Q: The target is a Curtobacterium regulator of ribonuclease activity B domain-containing protein: MWPFRKRPETVPSLPTNPVLQQIVQRGGDLSQPRDWVHFVYFPDGGSARAASARIAAAGWNVAVKPSGVEWYVAADQQNVLVDDARLGEAVRFFEGITAETSGAQWDGYEASI

The starting antibody Fv, numbered sequentially along each chain, is: VH: QVQLQESGPGLVKPSETLSLTCTVSGFPFRRFSWHWVRQAPGKGLEWLGVIYYNEKTKYNTPFTSRLTISVDTSKNQFSLKLSSVTAADTAVYYCARLPSLDGDHWGQGTLVTVSS VL: EIVLTQSPDFQSVTPKEKVTITCRASQSIGTSLHWYQQKPDQSPKLLIKHASELLSGIPSRFSGSGSGTDFTLTINSLEAEDAATYYCQQEFKDRYTFGQGTKLEIK

The predicted pose of the binder on its target:
Amino acid sequence: MWPFRKRPETVPSLPTNPVLQQIVQRGGDLSQPRDWVHFVYFPDGGSARAASARIAAAGWNVAVKPSGVEWYVAADQQNVLVDDARLGEAVRFFEGITAETSGAQWDGYEASI
Amino acid sequence: QVQLQESGPGLVKPSETLSLTCTVSGFPFRRFSWHWVRQAPGKGLEWLGVIYYNEKTKYNTPFTSRLTISVDTSKNQFSLKLSSVTAADTAVYYCARLPSLDGDHWGQGTLVTVSS
Amino acid sequence: EIVLTQSPDFQSVTPKEKVTITCRASQSIGTSLHWYQQKPDQSPKLLIKHASELLSGIPSRFSGSGSGTDFTLTINSLEAEDAATYYCQQEFKDRYTFGQGTKLEIK
Repeated sequence: MWPFRKRPETVPSLPTNPVLQQIVQRGGDLSQPRDWVHFVYFPDGGSARAASARIAAAGWNVAVKPSGVEWYVAADQQNVLVDDARLGEAVRFFEGITAETSGAQWDGYEASI
Repeated sequence: QVQLQESGPGLVKPSETLSLTCTVSGFPFRRFSWHWVRQAPGKGLEWLGVIYYNEKTKYNTPFTSRLTISVDTSKNQFSLKLSSVTAADTAVYYCARLPSLDGDHWGQGTLVTVSS
Repeated sequence: EIVLTQSPDFQSVTPKEKVTITCRASQSIGTSLHWYQQKPDQSPKLLIKHASELLSGIPSRFSGSGSGTDFTLTINSLEAEDAATYYCQQEFKDRYTFGQGTKLEIK
């Protein structure tokens, strides 16, 4: 379960991204704001914390946690309209984070129903 | 490949607390929403509950007063505690990652018997 | 609160027959319905997600259909290895329930 939302916008009736399609299949309404989260893994806490500062500066709420021998940043936004365009912007941003940090890996995202 | 493994005591006395741990390996706690499901001998599958990345939980209605699911991300583990057990809680307990874009993953299951 | 009722509870079938298993939801769940196969002493295995999406590696003789409240799993030419118990499961709006199961045996 994922908590949500602030402003409505028009949403395409046929999103192209499989995650957005799955939201609709599970009874979600893409015209409504929702919460979403991205996960980026790092080989150590120092690199995770450094990246988290940049991610926070870009407008994400961040949590930094250990996971086994790795660390991760969970970057969330609340009450936003998630469409194909916003998803594409986020993918490019997090790919940029991983490209600039040795050993980092973006593990994808989750969005609420 | 992602692997899930249940561990914990196979025998629990009535009125005590059943406690199990699921260890996730081969894949860190990425996109974690992790489930517990059980199956009494000869019976069907029964969903118990789920824990999400932000540690919020959702429990099947009959279990809301007795069930606690928790997570320790540093060990890639999540756990189940079921209080006040009776013989009706005898079952194979599975930890699972239920369907996502990548399909499902299940532990092998562990039998827990509630008996004196 | 969403109840899934499967039919039949049990069926003895001959190889190469077409088998149909149904799942009825107590309220509309769109297409948020999955089908699992469970063989004796094994964990469940996902066959079909979202009512009709066959998972990679699952034989094409399996198919699913339906939406709303009525769903069907079809095995078009049963093979001996398909003897198992089949479950439907729903996750509409993050609620999770399983049907009671349908056991298939080979004559």

A: All structures and binding changes here come from computational predictions of the interface, not from measurements.

Q: VL D94 forms a salt bridge with target R26 and rests against target I113. How would VL D94N change engagement?

A: It weakens predicted engagement, so the starting design remains the incumbent. The mutant has no reliable modelled pose, but losing the negative charge beside the arginine is a plausible cost in this setting.

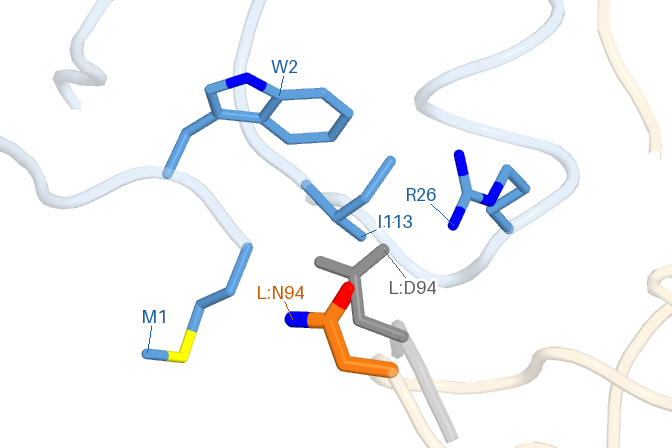
VL D94N is overlaid on the earlier design's pose, with the old side chain gray, the new one orange, and target M1, W2, R26 and I113 blue. Dashes in these pictures mark polar contacts in a single prediction; the description keeps to bonds found in a majority of the models.

Q: VH R30 lies against target D107. Is VH R30Q better, worse or equivalent?

A: Equivalent in the predictions, and it is not kept. The glutamine meets target F39 and Y72, while VH P28 takes up contact with target D107, so the exchanges may balance out.

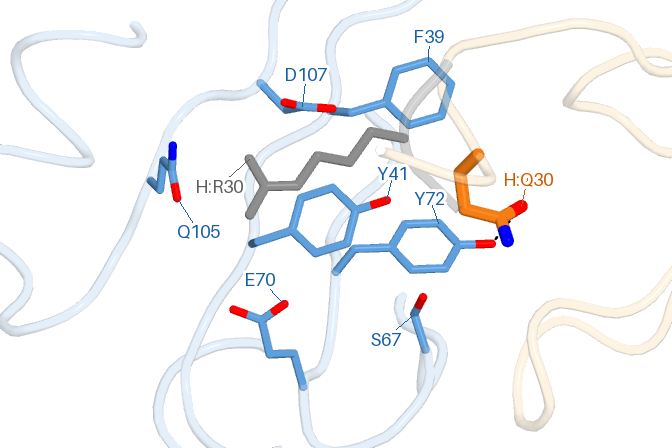
VH R30Q is shown with target F39, Y41, E70, Y72 and D107.

Q: VL K93 touches target G27, and its backbone hydrogen-bonds to that of target R26. Could VL K93L give a tighter hold?

A: Yes, a tighter hold is predicted, and this mutant becomes the incumbent. Leucine makes the same contacts, so they don't explain the gain. Shedding a positive charge near target R26 may help.

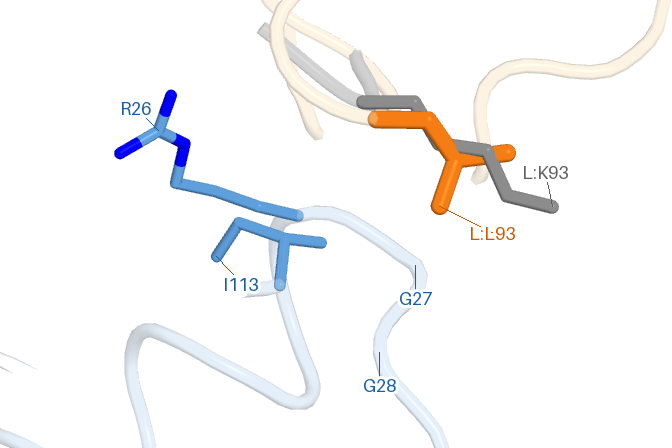
VL K93L appears beside target R26, G27, G28 and I113.

Q: With VL L93 in place, VL D94 still pairs with target R26 and touches target I113. How would VL D94N affect engagement now?

A: Modelled engagement weakens, and the incumbent stays. Asparagine hydrogen-bonds to target R26 but loses the salt bridge and the contact with target I113. A new hydrogen bond from VH R30 to target Q105 apparently cannot compensate.

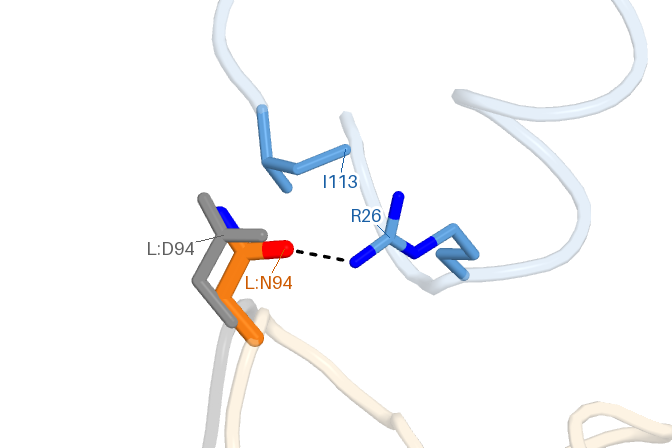
VL D94N is drawn with target R26 and I113.

Q: VH P28 contacts target Y41, and VH Y53 sits against target V37 and F39. Is VH P28L/Y53F a better, worse or equivalent binder?

A: A much worse one by prediction, so it is dropped. No dependable pose emerges. Losing either proline's hold on the loop backbone or tyrosine's hydroxyl could matter, but their effects cannot be separated.

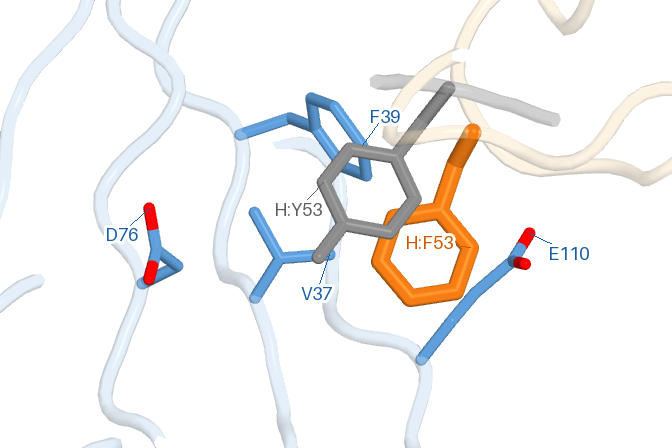
VH Y53F is shown with target V37, F39, D76 and E110.

Q: Could VL D94L, replacing the aspartate that meets target R26 and I113, tighten the hold?

A: No, the predicted hold is far looser, and the incumbent stands. The mutant cannot be placed with confidence. Leucine offers the arginine neither a charge nor a side-chain hydrogen bond, which may be why it fares worse than asparagine.

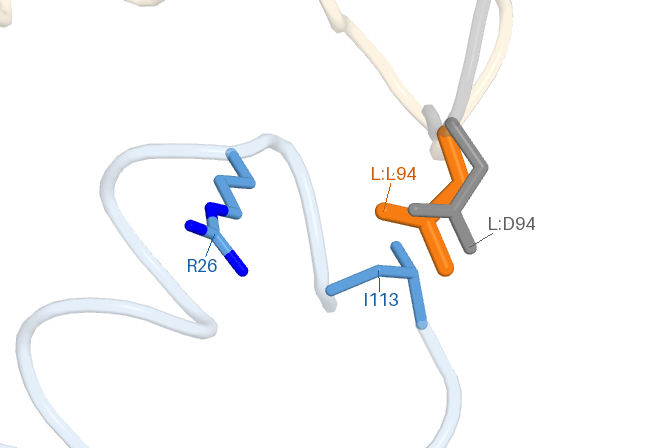
VL D94L appears with target R26 and I113.

Q: VH Y53F/VL D94S changes both the tyrosine on target V37 and F39 and the aspartate by target R26 and I113. What happens to engagement?

A: It is predicted to weaken greatly, so neither mutation is kept. The pose is uncertain. Serine is short and uncharged, probably a poor partner for the arginine, though the missing tyrosine hydroxyl may contribute.

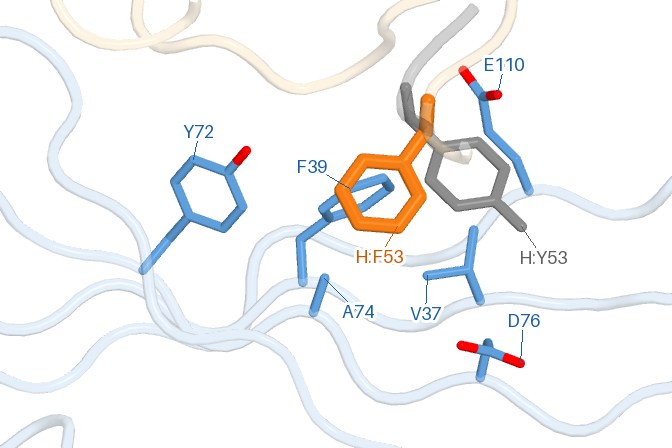
VH Y53F is drawn among target V37, F39, Y72, A74, D76 and E110.

Q: VL G30 has no steady target contact, while VL E91 lies against target R26 and forms a salt bridge with it. How does VL G30R/E91D compare as a binder?

A: It is predicted to be better, and both mutations join VL K93L in the incumbent. VL R30 hydrogen-bonds to the backbone of target V24 and touches target G27. The shorter VL D91 keeps the glutamate's interactions and adds a backbone hydrogen bond to target R26. The gain could reflect the arginine's reach from CDR-L1, a better fit around target R26, or both.

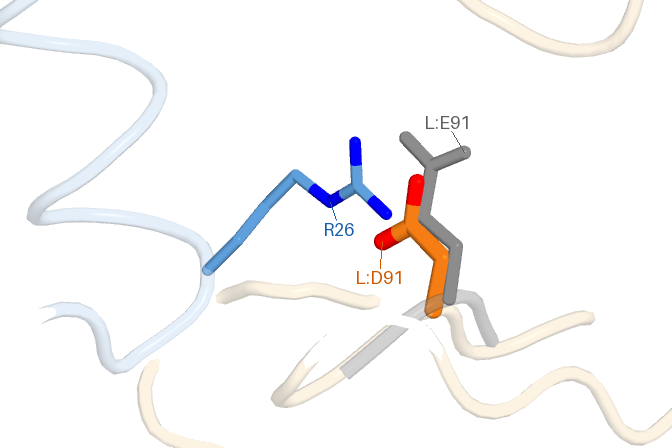
VL E91D is shown beside target R26.

Q: VH F32 makes a backbone hydrogen bond to target E110, and VL D94 still meets target R26 and I113. Could VH F32Y/VL D94N hold more tightly?

A: No, a looser hold is expected, and the incumbent is unchanged. VH Y32 only grazes target E110, and VL N94 has just a hydrogen bond to target R26. That arginine gains a hydrogen bond from the VH P99 backbone but loses those from VL Y96 and the VL D91 backbone. Either site could be responsible.

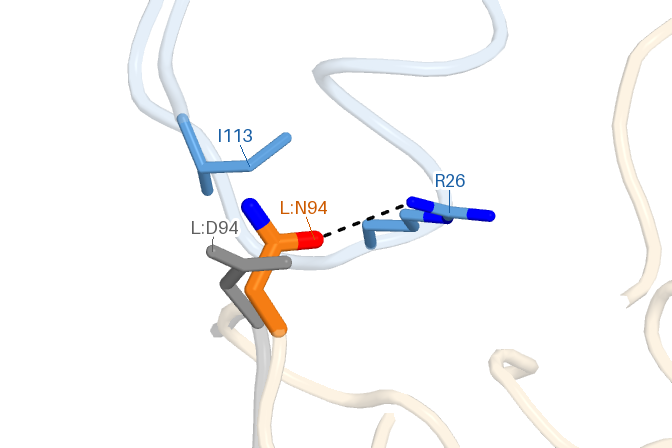
VL D94N appears alongside target R26 and I113.

Q: VL D94E lengthens the acid that pairs with target R26 and touches target I113. How would engagement change?

A: It weakens in the predictions, so aspartate stays. Glutamate still touches target I113 and hydrogen-bonds to its backbone, but the salt bridge disappears, as does the contact of VH P28 with target D107. Charge alone seems insufficient here, with side-chain length also mattering.

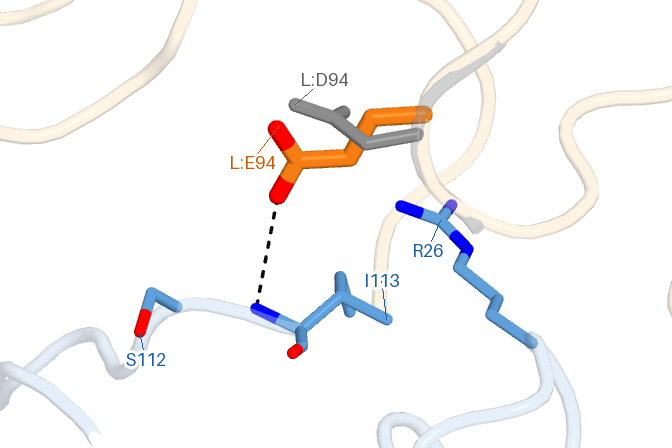
VL D94E is drawn with target R26, S112 and I113.

Q: VH P28 rests on target Y41 and D107. Is VH P28F better, worse or equivalent?

A: About equivalent in computed binding, and it is not adopted. Phenylalanine finds no steady target contact, which suggests that the proline's contacts contribute little.

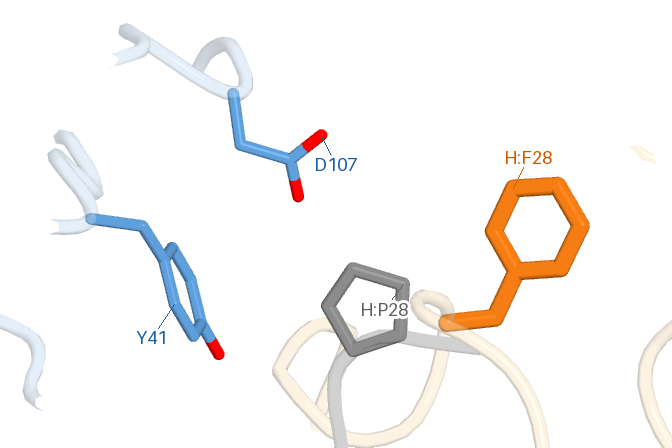
VH P28F is shown with target Y41 and D107.

Q: VH L101 in CDR-H3 lies against the target's helical P18, V19 and Q22, and VL S32 just brushes target Q25 and R26. Could VH L101I/VL S32D tighten the hold?

A: No, the modelled hold is much looser, and the pair is discarded. With no trustworthy pose, the cause is unclear. Isoleucine branches nearer the backbone and may fit the helix poorly, or aspartate may bring too much charge near the acids already surrounding target R26.

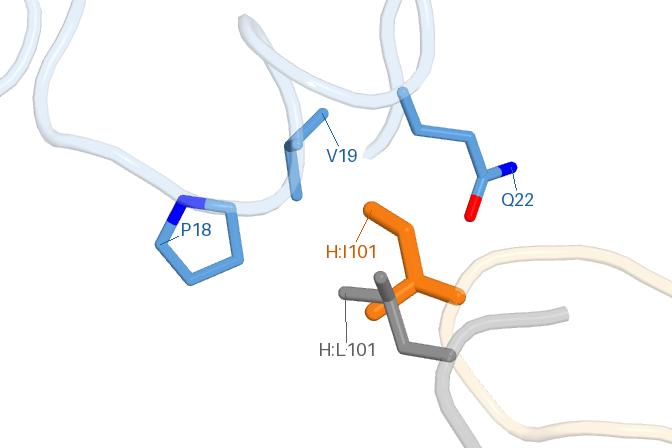
VH L101I is overlaid on the earlier design's pose beside target P18, V19 and Q22.

Q: VL S32A/D94N replaces the serine skimming target Q25 and R26 and the aspartate contacting target R26 and I113. How would it change engagement?

A: It strengthens predicted engagement, and both mutations enter the incumbent. VL A32 nestles against target R26 and forms a backbone-to-backbone hydrogen bond with target Q25. VL N94 hydrogen-bonds to target R26 and still touches target I113. VH R31 gains a salt bridge with target D107, and VL R30 a hydrogen bond to the target G28 backbone, while VL D91 loses its backbone bond to target R26.

Since VL D94N alone is unfavorable in earlier backgrounds, the alanine may be helping by letting the helix sit closer. It is not tested alone, however, so the gain belongs to the pair.

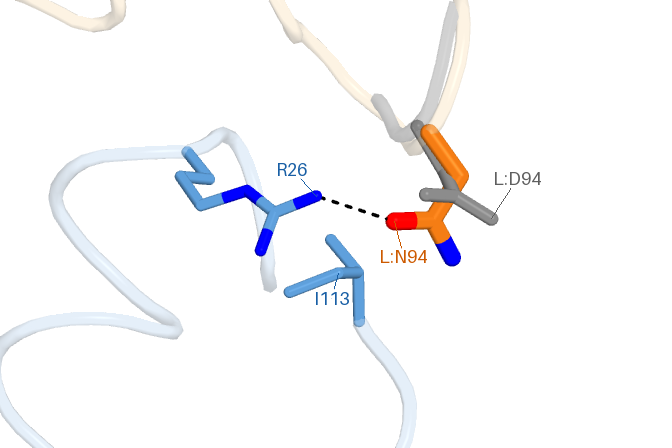
VL D94N is shown next to target R26 and I113.

Q: VL R30 hydrogen-bonds to the backbone of target V24 and G28 and touches target G27, while VL N94 meets target R26 and I113. Is VL R30S/N94I better, worse or equivalent?

A: Far worse in predicted binding, so the incumbent remains. No convincing pose is found. Serine lacks arginine's reach and isoleucine lacks asparagine's polar amide, so either could cost hydrogen bonds.

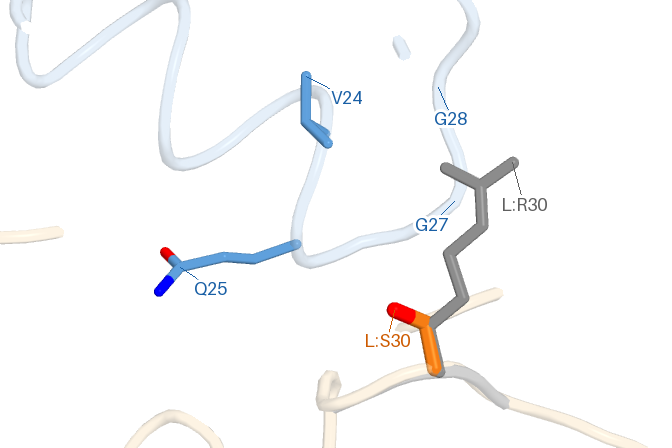
VL R30S is overlaid on the earlier design's pose with target V24, Q25, G27 and G28.

Q: VH W34 in CDR-H1 makes no consistent contact with the target. Could VH W34P give a tighter hold?

A: Yes, the computed hold is tighter, making this the incumbent. Proline has no steady contact either, but VH F27 now meets target Q105, and VH Y53 touches and hydrogen-bonds to target D76. A backbone bond between VH T73 and target G68 is lost. The benefit is probably indirect, perhaps through repositioning of the VH loops.

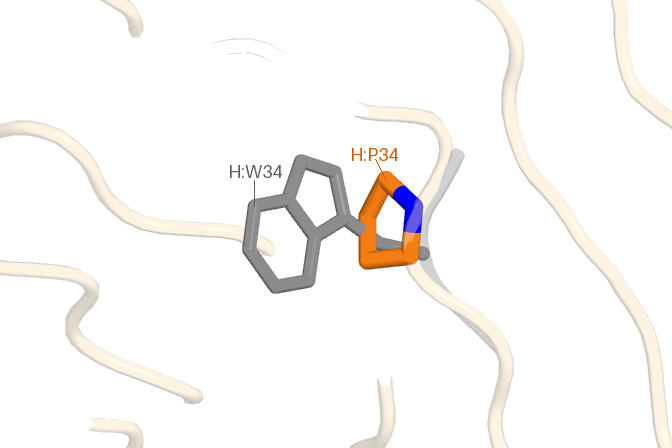
VH W34P is shown with no target residue near enough to draw.

Q: VL H50 lies against target Q22 and Q25, hydrogen-bonding to the latter, and VL D91 forms a salt bridge with target R26. How would VL H50T/D91Y change engagement?

A: Predicted engagement weakens sharply, and neither is kept. VL T50 merely touches target Q25, and VL Y91 contacts target R26 without a salt bridge. VL N94 regains a hydrogen bond to that arginine, but VH F27 loses its packing with target Q105, VH Y53 its packing with target D76, and VH L101 its backbone bond to target Q22. The lost polar contacts along the helix are a likely cause, though neither mutation is isolated.

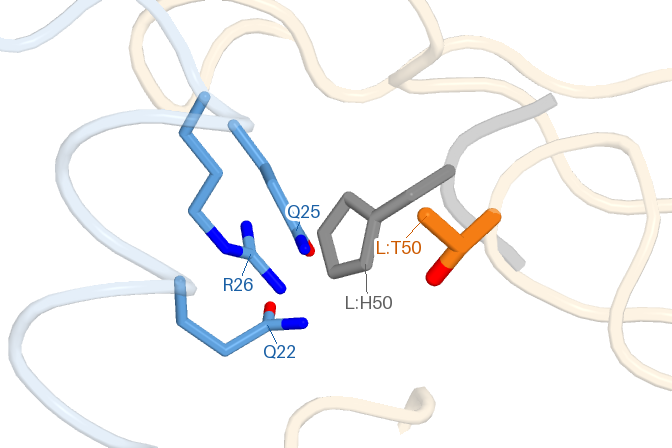
VL H50T appears with target Q22, Q25 and R26.

Q: Which design is best overall?

A: The incumbent carrying VH W34P and VL G30R/S32A/E91D/K93L/D94N, which has a confidently modelled interface and is predicted to bind far better than the start: VH: QVQLQESGPGLVKPSETLSLTCTVSGFPFRRFSPHWVRQAPGKGLEWLGVIYYNEKTKYNTPFTSRLTISVDTSKNQFSLKLSSVTAADTAVYYCARLPSLDGDHWGQGTLVTVSS VL: EIVLTQSPDFQSVTPKEKVTITCRASQSIRTALHWYQQKPDQSPKLLIKHASELLSGIPSRFSGSGSGTDFTLTINSLEAEDAATYYCQQDFLNRYTFGQGTKLEIK

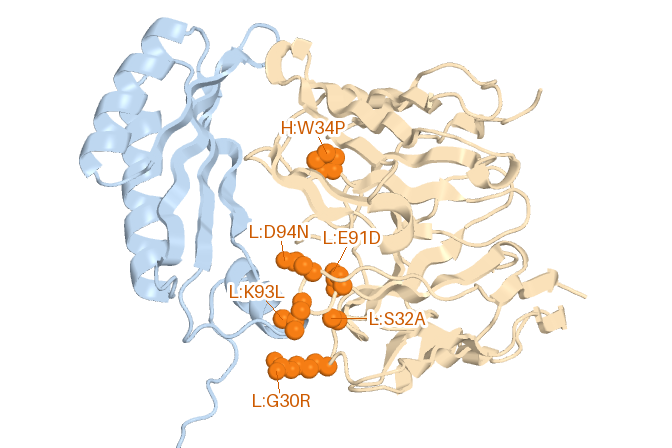
The whole final complex shows the target in pale blue and the binder in pale orange, with side chains that differ from the start as orange spheres.

Q: What does this target want from a binder?

A: The predictions favor enclosing target R26 with an acid at VL 91, a small alanine at VL 32, aromatic VL F92, and backbone hydrogen bonds from VL L93 and VH P99. VL 94 suits aspartate, or asparagine when accompanied by VL A32. Arginine at VL 30 and leucine at VL 93 cover target G27. Along the helix, hydrophobic VH L101 meets target P18 and Q22, while polar VL H50 and E53 hydrogen-bond to target Q25.

On the strands, the favored design sets VH Y53 against target V37, F39 and D76, and pairs VH E55 with target K65 and VH R30 with target E70. Framework VH T73, S74 and N76 hydrogen-bond along target P66 to G68, and proline at VH 34 seems to help indirectly.

The predictions disfavor leucine or the longer glutamate at VL 94. They also argue against disturbing VH Y53, VH L101, VL R30, VL H50 or the charge at VL 91, although that evidence comes only from paired mutations.